Q: The target is the putative catalytic core domain-containing protein of the MazG NTP pyrophosphohydrolase type, from Clostridia: MDKKSQEFKNLIYDLANGSLDLAHFPVAESKYVENEYEEGKLCSNLYSEMRDAYDRICTRLGKSDQEDRDVEIIINNLLDIGKYLSMKMYDYGYLFSTNKI

The starting antibody Fv is: VH: EVQLVQSGAEVKKPGESLKISCKGSGYTDTYSLTGWVRQMPGKGLEWMGVINLDLSDTRYSPSFQGQVTISADKSISTAYLQWSSLKASDTAMYYCARQAEPSESFLNRELKIVWGKGTTVTVSS VL: QSVLTQPPSASGTPGQRVTISCSGSSSNIGSSNVYWYQQLPGTAPKLFIYRNNERPSGVPDRFSGSKSGTSASLAISGLRSEDEADYYCAALDKSEQKGVFGTGTKVTVL

Here is the predicted structure of the unmutated complex.
Amino acid sequence: MDKKSQEFKNLIYDLANGSLDLAHFPVAESKYVENEYEEGKLCSNLYSEMRDAYDRICTRLGKSDQEDRDVEIIINNLLDIGKYLSMKMYDYGYLFSTNKI
Amino acid sequence: EVQLVQSGAEVKKPGESLKISCKGSGYTDTYSLTGWVRQMPGKGLEWMGVINLDLSDTRYSPSFQGQVTISADKSISTAYLQWSSLKASDTAMYYCARQAEPSESFLNRELKIVWGKGTTVTVSS
Amino acid sequence: QSVLTQPPSASGTPGQRVTISCSGSSSNIGSSNVYWYQQLPGTAPKLFIYRNNERPSGVPDRFSGSKSGTSASLAISGLRSEDEADYYCAALDKSEQKGVFGTGTKVTVL
């Protein structure tokens, strides 16, 4: 198992992000990686707050379809930055744990 | 646009071998996990196993361990389900499924699974 | 697979509410997310509920999921003829590290 591969990092990220149907796609790593979007966990609460805030902004802007491109760009870019940094932190964790640097 | 294409229906006799396929097409961001599900006539869904095409990692349900082989050819985005010696009890519909790459959009944390249309396998004398 | 138990059938008239139970254990429903699938005759299953109570886009809001302890439930309010199908629950069993499906419930619209 190449634990440095992008594919392995994607699997670990998706397990933590609660993005896999483990009933159809059970993977051994789910024994060790918790779903951080489970009810009551921080990520779940923050996601709910973001949804509520987005809906309030769309209402104030008069958006009949409850969507706004600029707010979506802001939020999605922040999520992309977070994912990118998470992948980099995995690499640094691996580097410092295995190479005695 | 994005779909899984399964090989055609098969009519076989007991003792014959068979390899059926599940090919992804239209995917540029396909997640690599492919699962196989059996549905015997008039019965429910049974998880058979899963393969990660990118990590070459395969897991089987205990009920199917040693009874079938799950394999893949990553270069053509295809997973396979194979029997070396079919039994009449292998008569069933066989579905493959893949999870689409999860959306990173906050509006859509929706879980998306793509299913093939199924391959009917009939094993009879 | 036979770990999650559903009633074999349920029925109602148009406009009624139908509820389907799914009974499991602490190693599956009690510790893992529950998923629900609709299977129309002759077609592949379709995801109707994920993460216990969330609906994919395109699934009517008259479908709702819930979970309590080691049991889960799918409710269909405002029953329509197009809801006639087989319904399966599913969950990861953490002790066996495998997916399990419910036994399936055939919903009939009278």

Where do they meet?

A: The Fv surrounds the target loop from Gly18 to Val27, while VH CDR-H3 reaches helices bearing Tyr47 and Ile75. Numbering is sequential along each chain, and residues without a VH or VL label are the target's. All structures and outcomes here are computed, not measured.

Q: Is the Fv a worse binder after VH Tyr31Thr?

A: No, it is predicted to bind better. The tyrosine hydrogen-bonds to Asp14 and packs against Leu20, which threonine only grazes. Elsewhere, VH Arg59 gains Val27 and VH Lys74 forms a salt bridge with Glu7, so the smaller residue may let the Fv settle differently. This variant becomes the current lead.

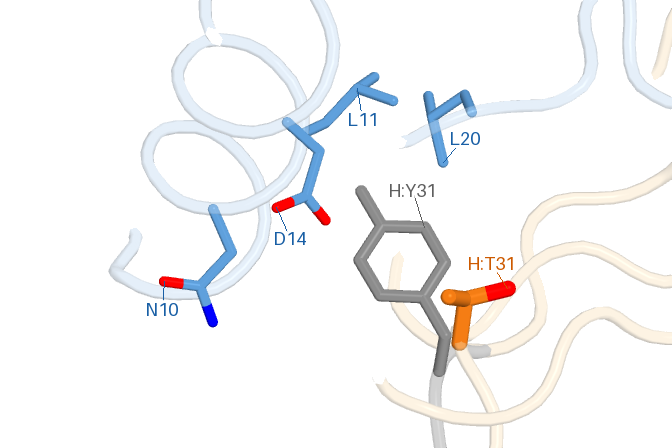
VH Tyr31Thr near Asp14 and Leu20, with the old side chain gray, the new one orange and target residues blue. Dashes in these pictures mark polar contacts in a single prediction; the text goes by what most predictions agree on, which may be fewer bonds.

Q: Could VL Tyr35Phe with VL Arg51Thr weaken the interaction?

A: Unlikely; predicted binding stays similar. Phenylalanine keeps the packing on Asp21 and Ala23, while threonine loses arginine's hydrogen bond to the Gly18 backbone. That bond may be dispensable, or offset elsewhere.

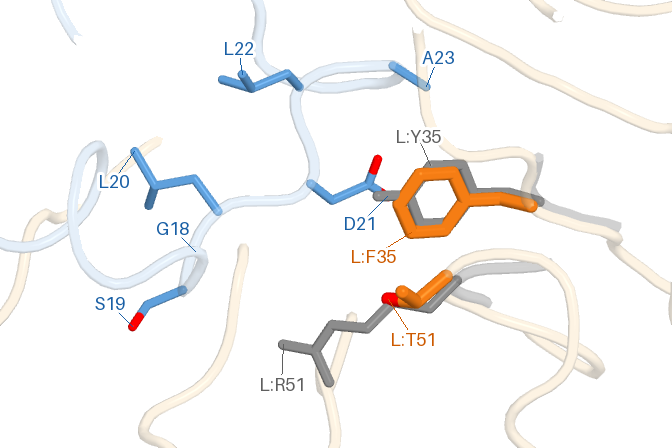
VL Tyr35Phe and Arg51Thr near Gly18, Asp21 and Ala23.

Q: How does VL Gln97Asn rank against the current lead?

A: Level, as modelled. Glutamine skims the target, whereas the shorter amide hydrogen-bonds to Ser30 and the Val27 backbone. Losing the VH Lys74 salt bridge may cancel that gain.

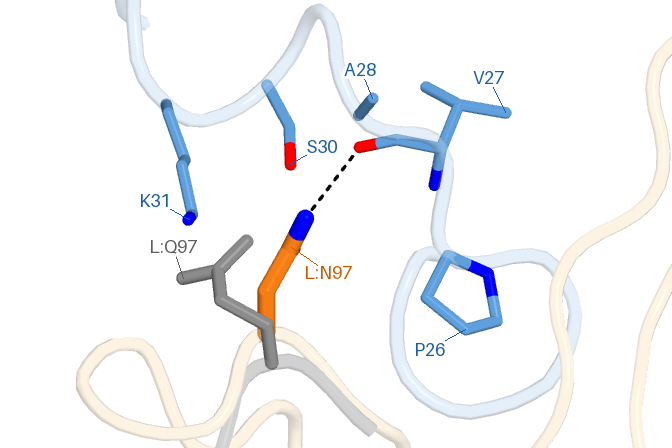
VL Gln97Asn near Val27 and Ser30.

Q: Does VH Leu55Pro hurt binding?

A: Yes, it is expected to. Leucine in CDR-H2 rests on Glu7 and Phe8. No reliable pose emerges with proline, which may both forfeit that packing and constrain the loop.

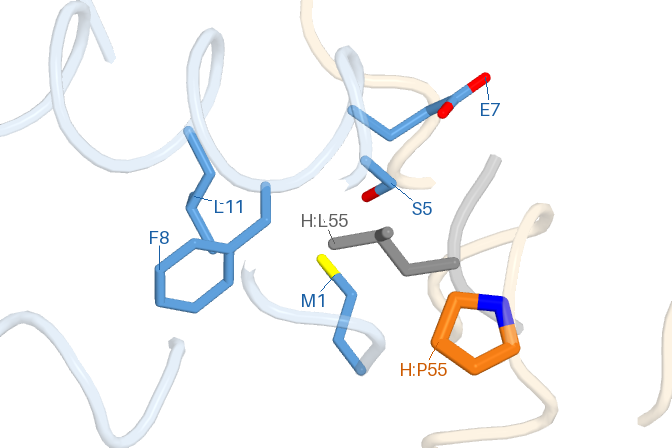
VH Leu55Pro near Glu7 and Phe8.

Q: Is the Fv worse with VH Leu55Tyr and Phe106Ser plus VL Tyr35Thr and Arg51His?

A: Yes, predicted binding is worse. VH Tyr55 adds hydrogen bonds, but VH Ser106 gives up the ring's packing on Met50, Tyr54 and Ile75, and both new VL residues scarcely reach the target. Lost aromatic packing is a plausible cause, though nothing is isolated.

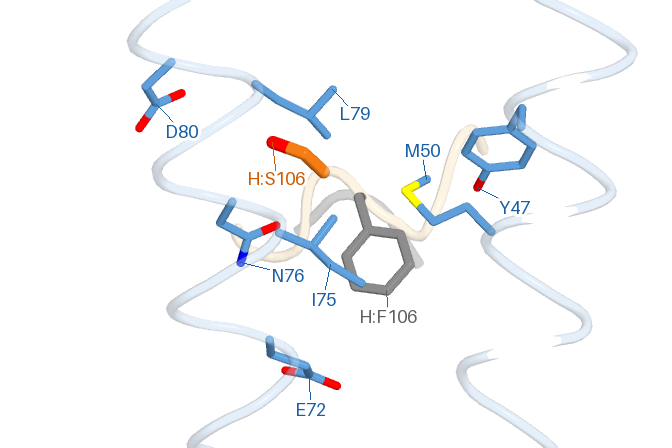
VH Phe106Ser near Met50, Ile75 and Leu79.

Q: Could VH Arg59Phe weaken the interaction?

A: Probably not; modelled binding is similar. Arginine touches Val27, and the ring extends this to Pro26 and Ala28, a nonpolar match that brings no evident benefit.

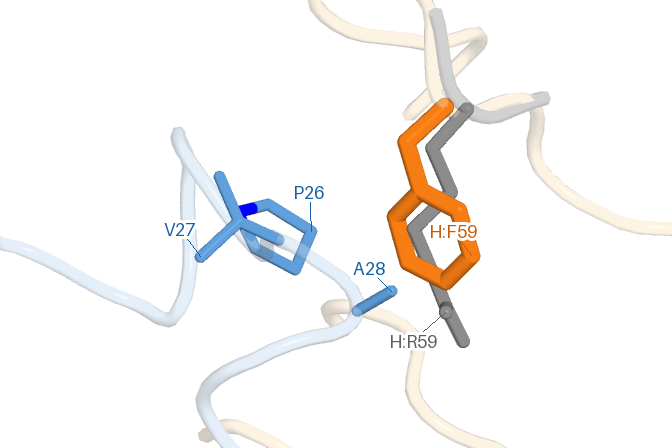
VH Arg59Phe beside Pro26, Val27 and Ala28.

Q: Where does a variant with VH Leu55Ile, Phe106Gly, Leu107Ile and Arg109Asn rank?

A: Far below the current lead in predicted binding, with no trustworthy pose. Besides the CDR-H2 leucine, it replaces the ring among the helices, the leucine on Tyr54 and Glu72, and the arginine that bonds to the Asn17 backbone. The blame cannot be divided.

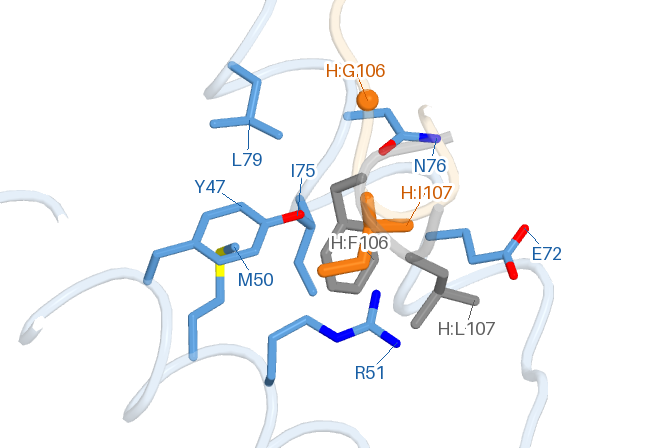
VH Leu107Ile and Phe106Gly near Tyr47, Glu72 and Ile75.

Q: Does VL Ala91Val hurt binding?

A: No, computed binding is essentially unchanged. Either side chain just brushes Ala23, so the extra bulk finds little to grip.

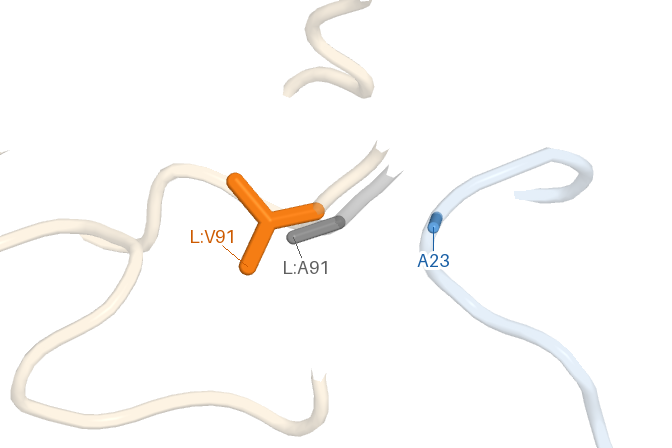
VL Ala91Val near Ala23.

Q: Is the Fv worse after VH Gln99Asn and VL Gln97Glu?

A: No, it should bind about the same. VH Asn99 keeps Phe25 but loses glutamine's hydrogen bonds to the Ser19 and Asp21 backbone. VL Glu97 gains a salt bridge with Lys31, possibly compensating.

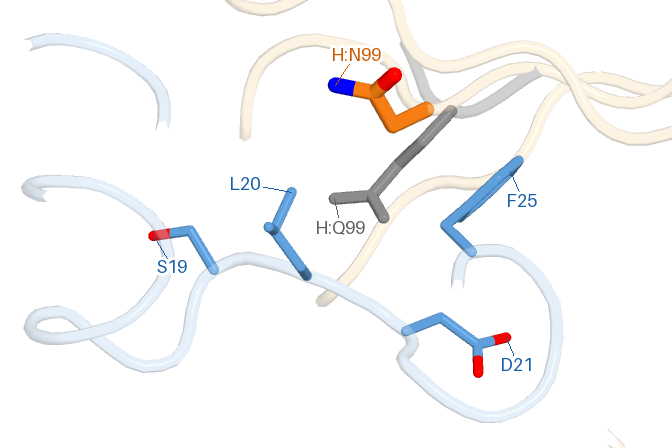
VH Gln99Asn near Ser19, Asp21 and Phe25.

Q: Could VH Leu55Gly with VL Leu92Ile weaken the interaction?

A: Yes, the predicted loss is large, and no dependable pose appears. Glycine removes the side chain on Glu7 and Phe8, while isoleucine changes the branching at the Leu22 contact. Either could matter.

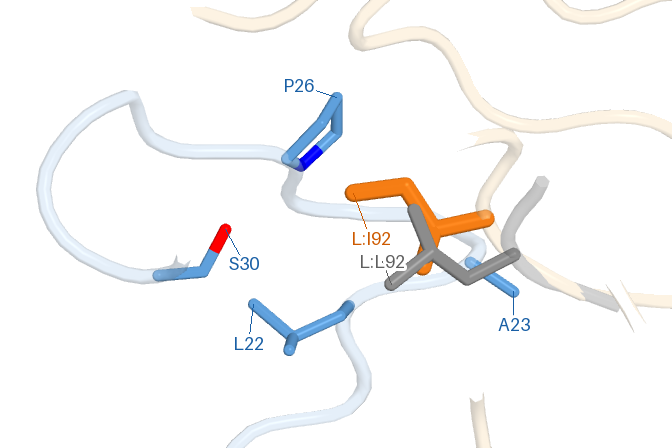
VL Leu92Ile near Leu22 and Ala23.

Q: How should VH Leu107Glu be ranked?

A: Below the current lead, by prediction. Leucine packs on Tyr54 and Glu72. Glutamate keeps Tyr54 but brings negative charge close to Glu67 and Glu72, so repulsion is a likely cause.

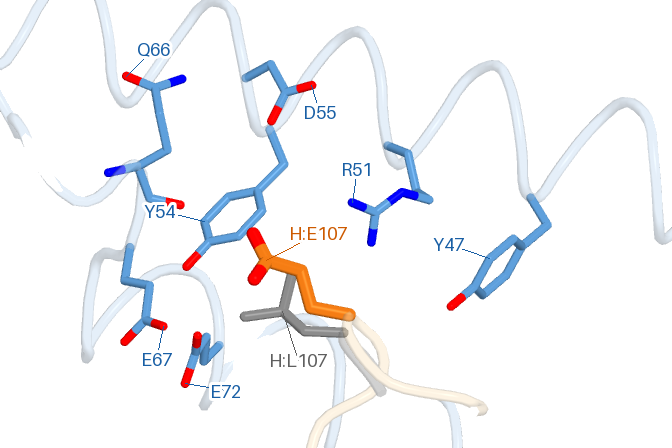
VH Leu107Glu near Tyr54, Glu67 and Glu72.

Q: Does VL Gly99Pro hurt binding?

A: No, modelled binding hardly moves. Proline packs on Ala23 and Pro26, which glycine only skims, while VH Arg59 loses Val27.

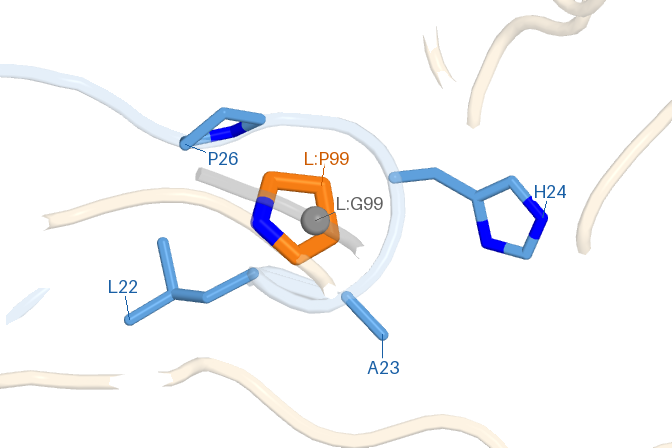
VL Gly99Pro near Ala23 and Pro26.

Q: Is the Fv worse with VH Leu33Asn and Leu55Ile plus VL Tyr35Phe and Gly99Pro?

A: Yes, it is predicted to be worse, and its pose is uncertain. Both VL mutations appear in earlier neutral variants, so suspicion falls on VH. There, polar asparagine replaces a leucine nestled against Leu20, Phe25 and Val27, and the CDR-H2 leucine changes too.

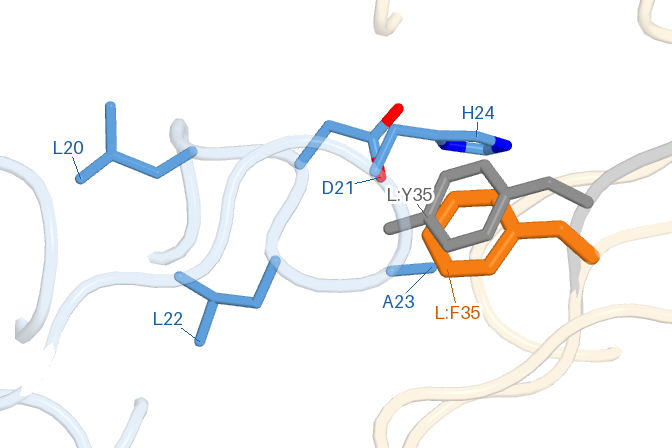
VL Tyr35Phe near Asp21 and Ala23.

Q: Could VH Phe106Ile with VH Arg109Glu weaken the interaction?

A: Yes, it is expected to weaken it greatly, leaving no credible pose. The ring against Met50 and Ile75 goes, as does the arginine lying along Tyr37 and Tyr47. Poorer packing, charge reversal or both may be responsible.

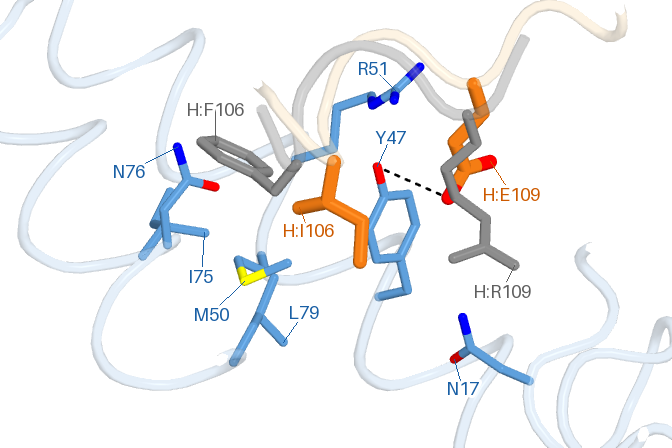
VH Phe106Ile and Arg109Glu near Asn17, Tyr47 and Ile75.

Q: Where do VH Ser56Gly, Asp57Ser and Gln99Asn with VL Lys98Arg rank?

A: Level with the current lead in the predictions. VH Ser57 removes a negative charge near Glu29, while VH Asn99 again loses the backbone hydrogen bonds, so these may offset each other. The other mutations make little or no contact.

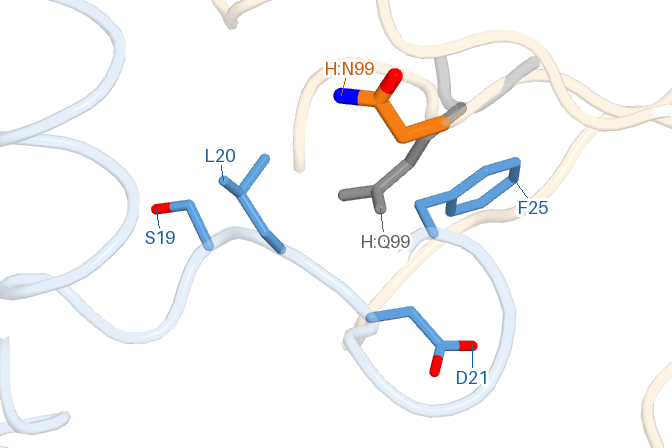
VH Gln99Asn beside Ser19, Leu20 and Asp21.

Q: Do VH Asp29Ser, Thr34Ser and Glu104Arg with VL Gln97Asn hurt binding?

A: No, they are predicted to help. VL Asn97 again bonds to Val27 and Ser30, but it is neutral alone. The VH positions have little target contact before or after. Shedding negative charge may suit this acidic target, though the contacts do not settle the cause. This variant becomes the current lead.

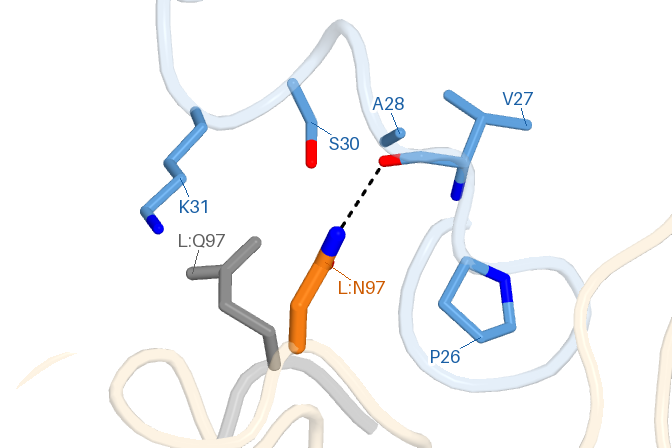
VL Gln97Asn beside Val27, Ala28 and Ser30.

Q: Is the Fv worse after VH Thr31Met, Phe106Leu and Leu107Arg with VL Asn97Gln?

A: Yes, far worse, as modelled. VH Met31 loses the hydrogen bonds threonine now makes to Asp14, and VL Gln97 loses those to Val27 and Ser30. VH Leu106 keeps Met50 and Ile75 but drops Tyr47 and Glu72. A salt bridge from VH Arg107 to Asp55 apparently cannot compensate.

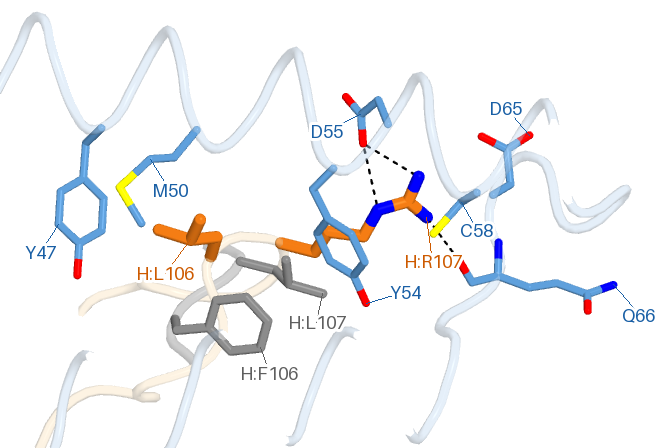
VH Phe106Leu and Leu107Arg near Met50, Tyr54 and Asp55.

Q: Could VH Asp57Thr with VL Lys98Arg weaken the interaction?

A: Unlikely; it is predicted to strengthen it. Threonine loosens the Met1 contact but removes the like charge near Glu29, and VL Arg98 grazes Pro26 as lysine does. Relieved repulsion may contribute, although the earlier variant with VH Ser57 and VL Arg98 is neutral. Both mutations are kept.

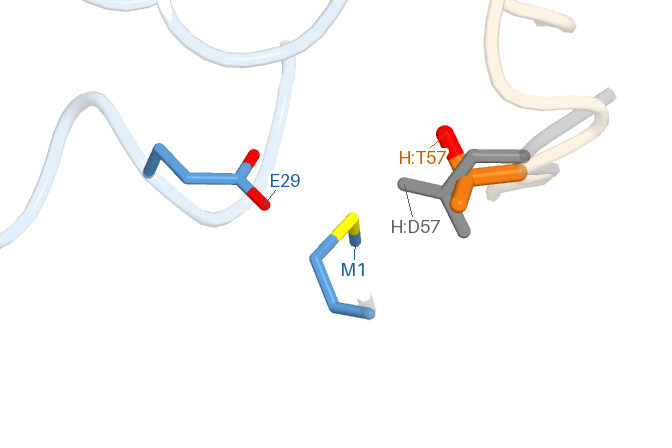
VH Asp57Thr near Met1 and Glu29.

Q: Which design is best overall?

A: This last one, carrying VH Asp29Ser, Tyr31Thr, Thr34Ser, Asp57Thr and Glu104Arg with VL Gln97Asn and Lys98Arg. It is predicted to bind far better than the start, with a moderately confident interface.

Its sequence is: VH: EVQLVQSGAEVKKPGESLKISCKGSGYTSTTSLSGWVRQMPGKGLEWMGVINLDLSTTRYSPSFQGQVTISADKSISTAYLQWSSLKASDTAMYYCARQAEPSRSFLNRELKIVWGKGTTVTVSS VL: QSVLTQPPSASGTPGQRVTISCSGSSSNIGSSNVYWYQQLPGTAPKLFIYRNNERPSGVPDRFSGSKSGTSASLAISGLRSEDEADYYCAALDKSENRGVFGTGTKVTVL

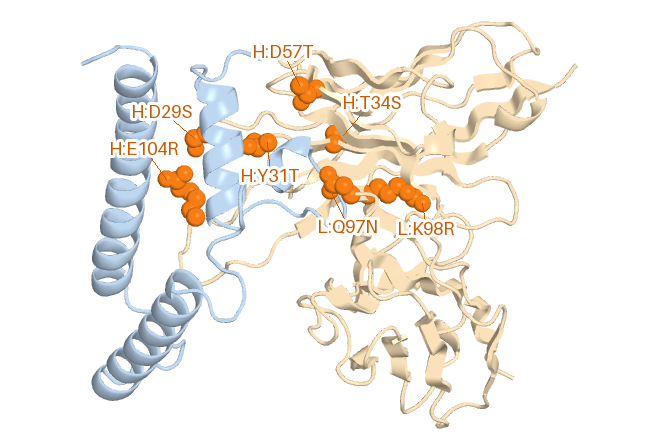
The final complex, with the target pale blue, the binder pale orange and side chains that differ from the start as orange spheres.

Q: What does this target want from a binder?

A: The predictions favor nonpolar side chains on the target loop, namely VH Leu33 against Leu20, Phe25 and Val27, and VL Leu92 against Leu22. They also favor VH Leu55 on Phe8 and, among the helices, aromatic VH Phe106, aliphatic VH Leu107 and long, basic VH Arg109. Every variant replacing any of these fares worse, although only VH positions 55 and 107 are tested alone.

Near Asp14, small polar VH Thr31 is preferred to tyrosine. Acidic side chains are best avoided beside Glu67 and Glu72, and perhaps Glu29, as is proline at VH position 55. Added contacts at VH position 59 or VL positions 97 and 99 bring no predicted gain by themselves.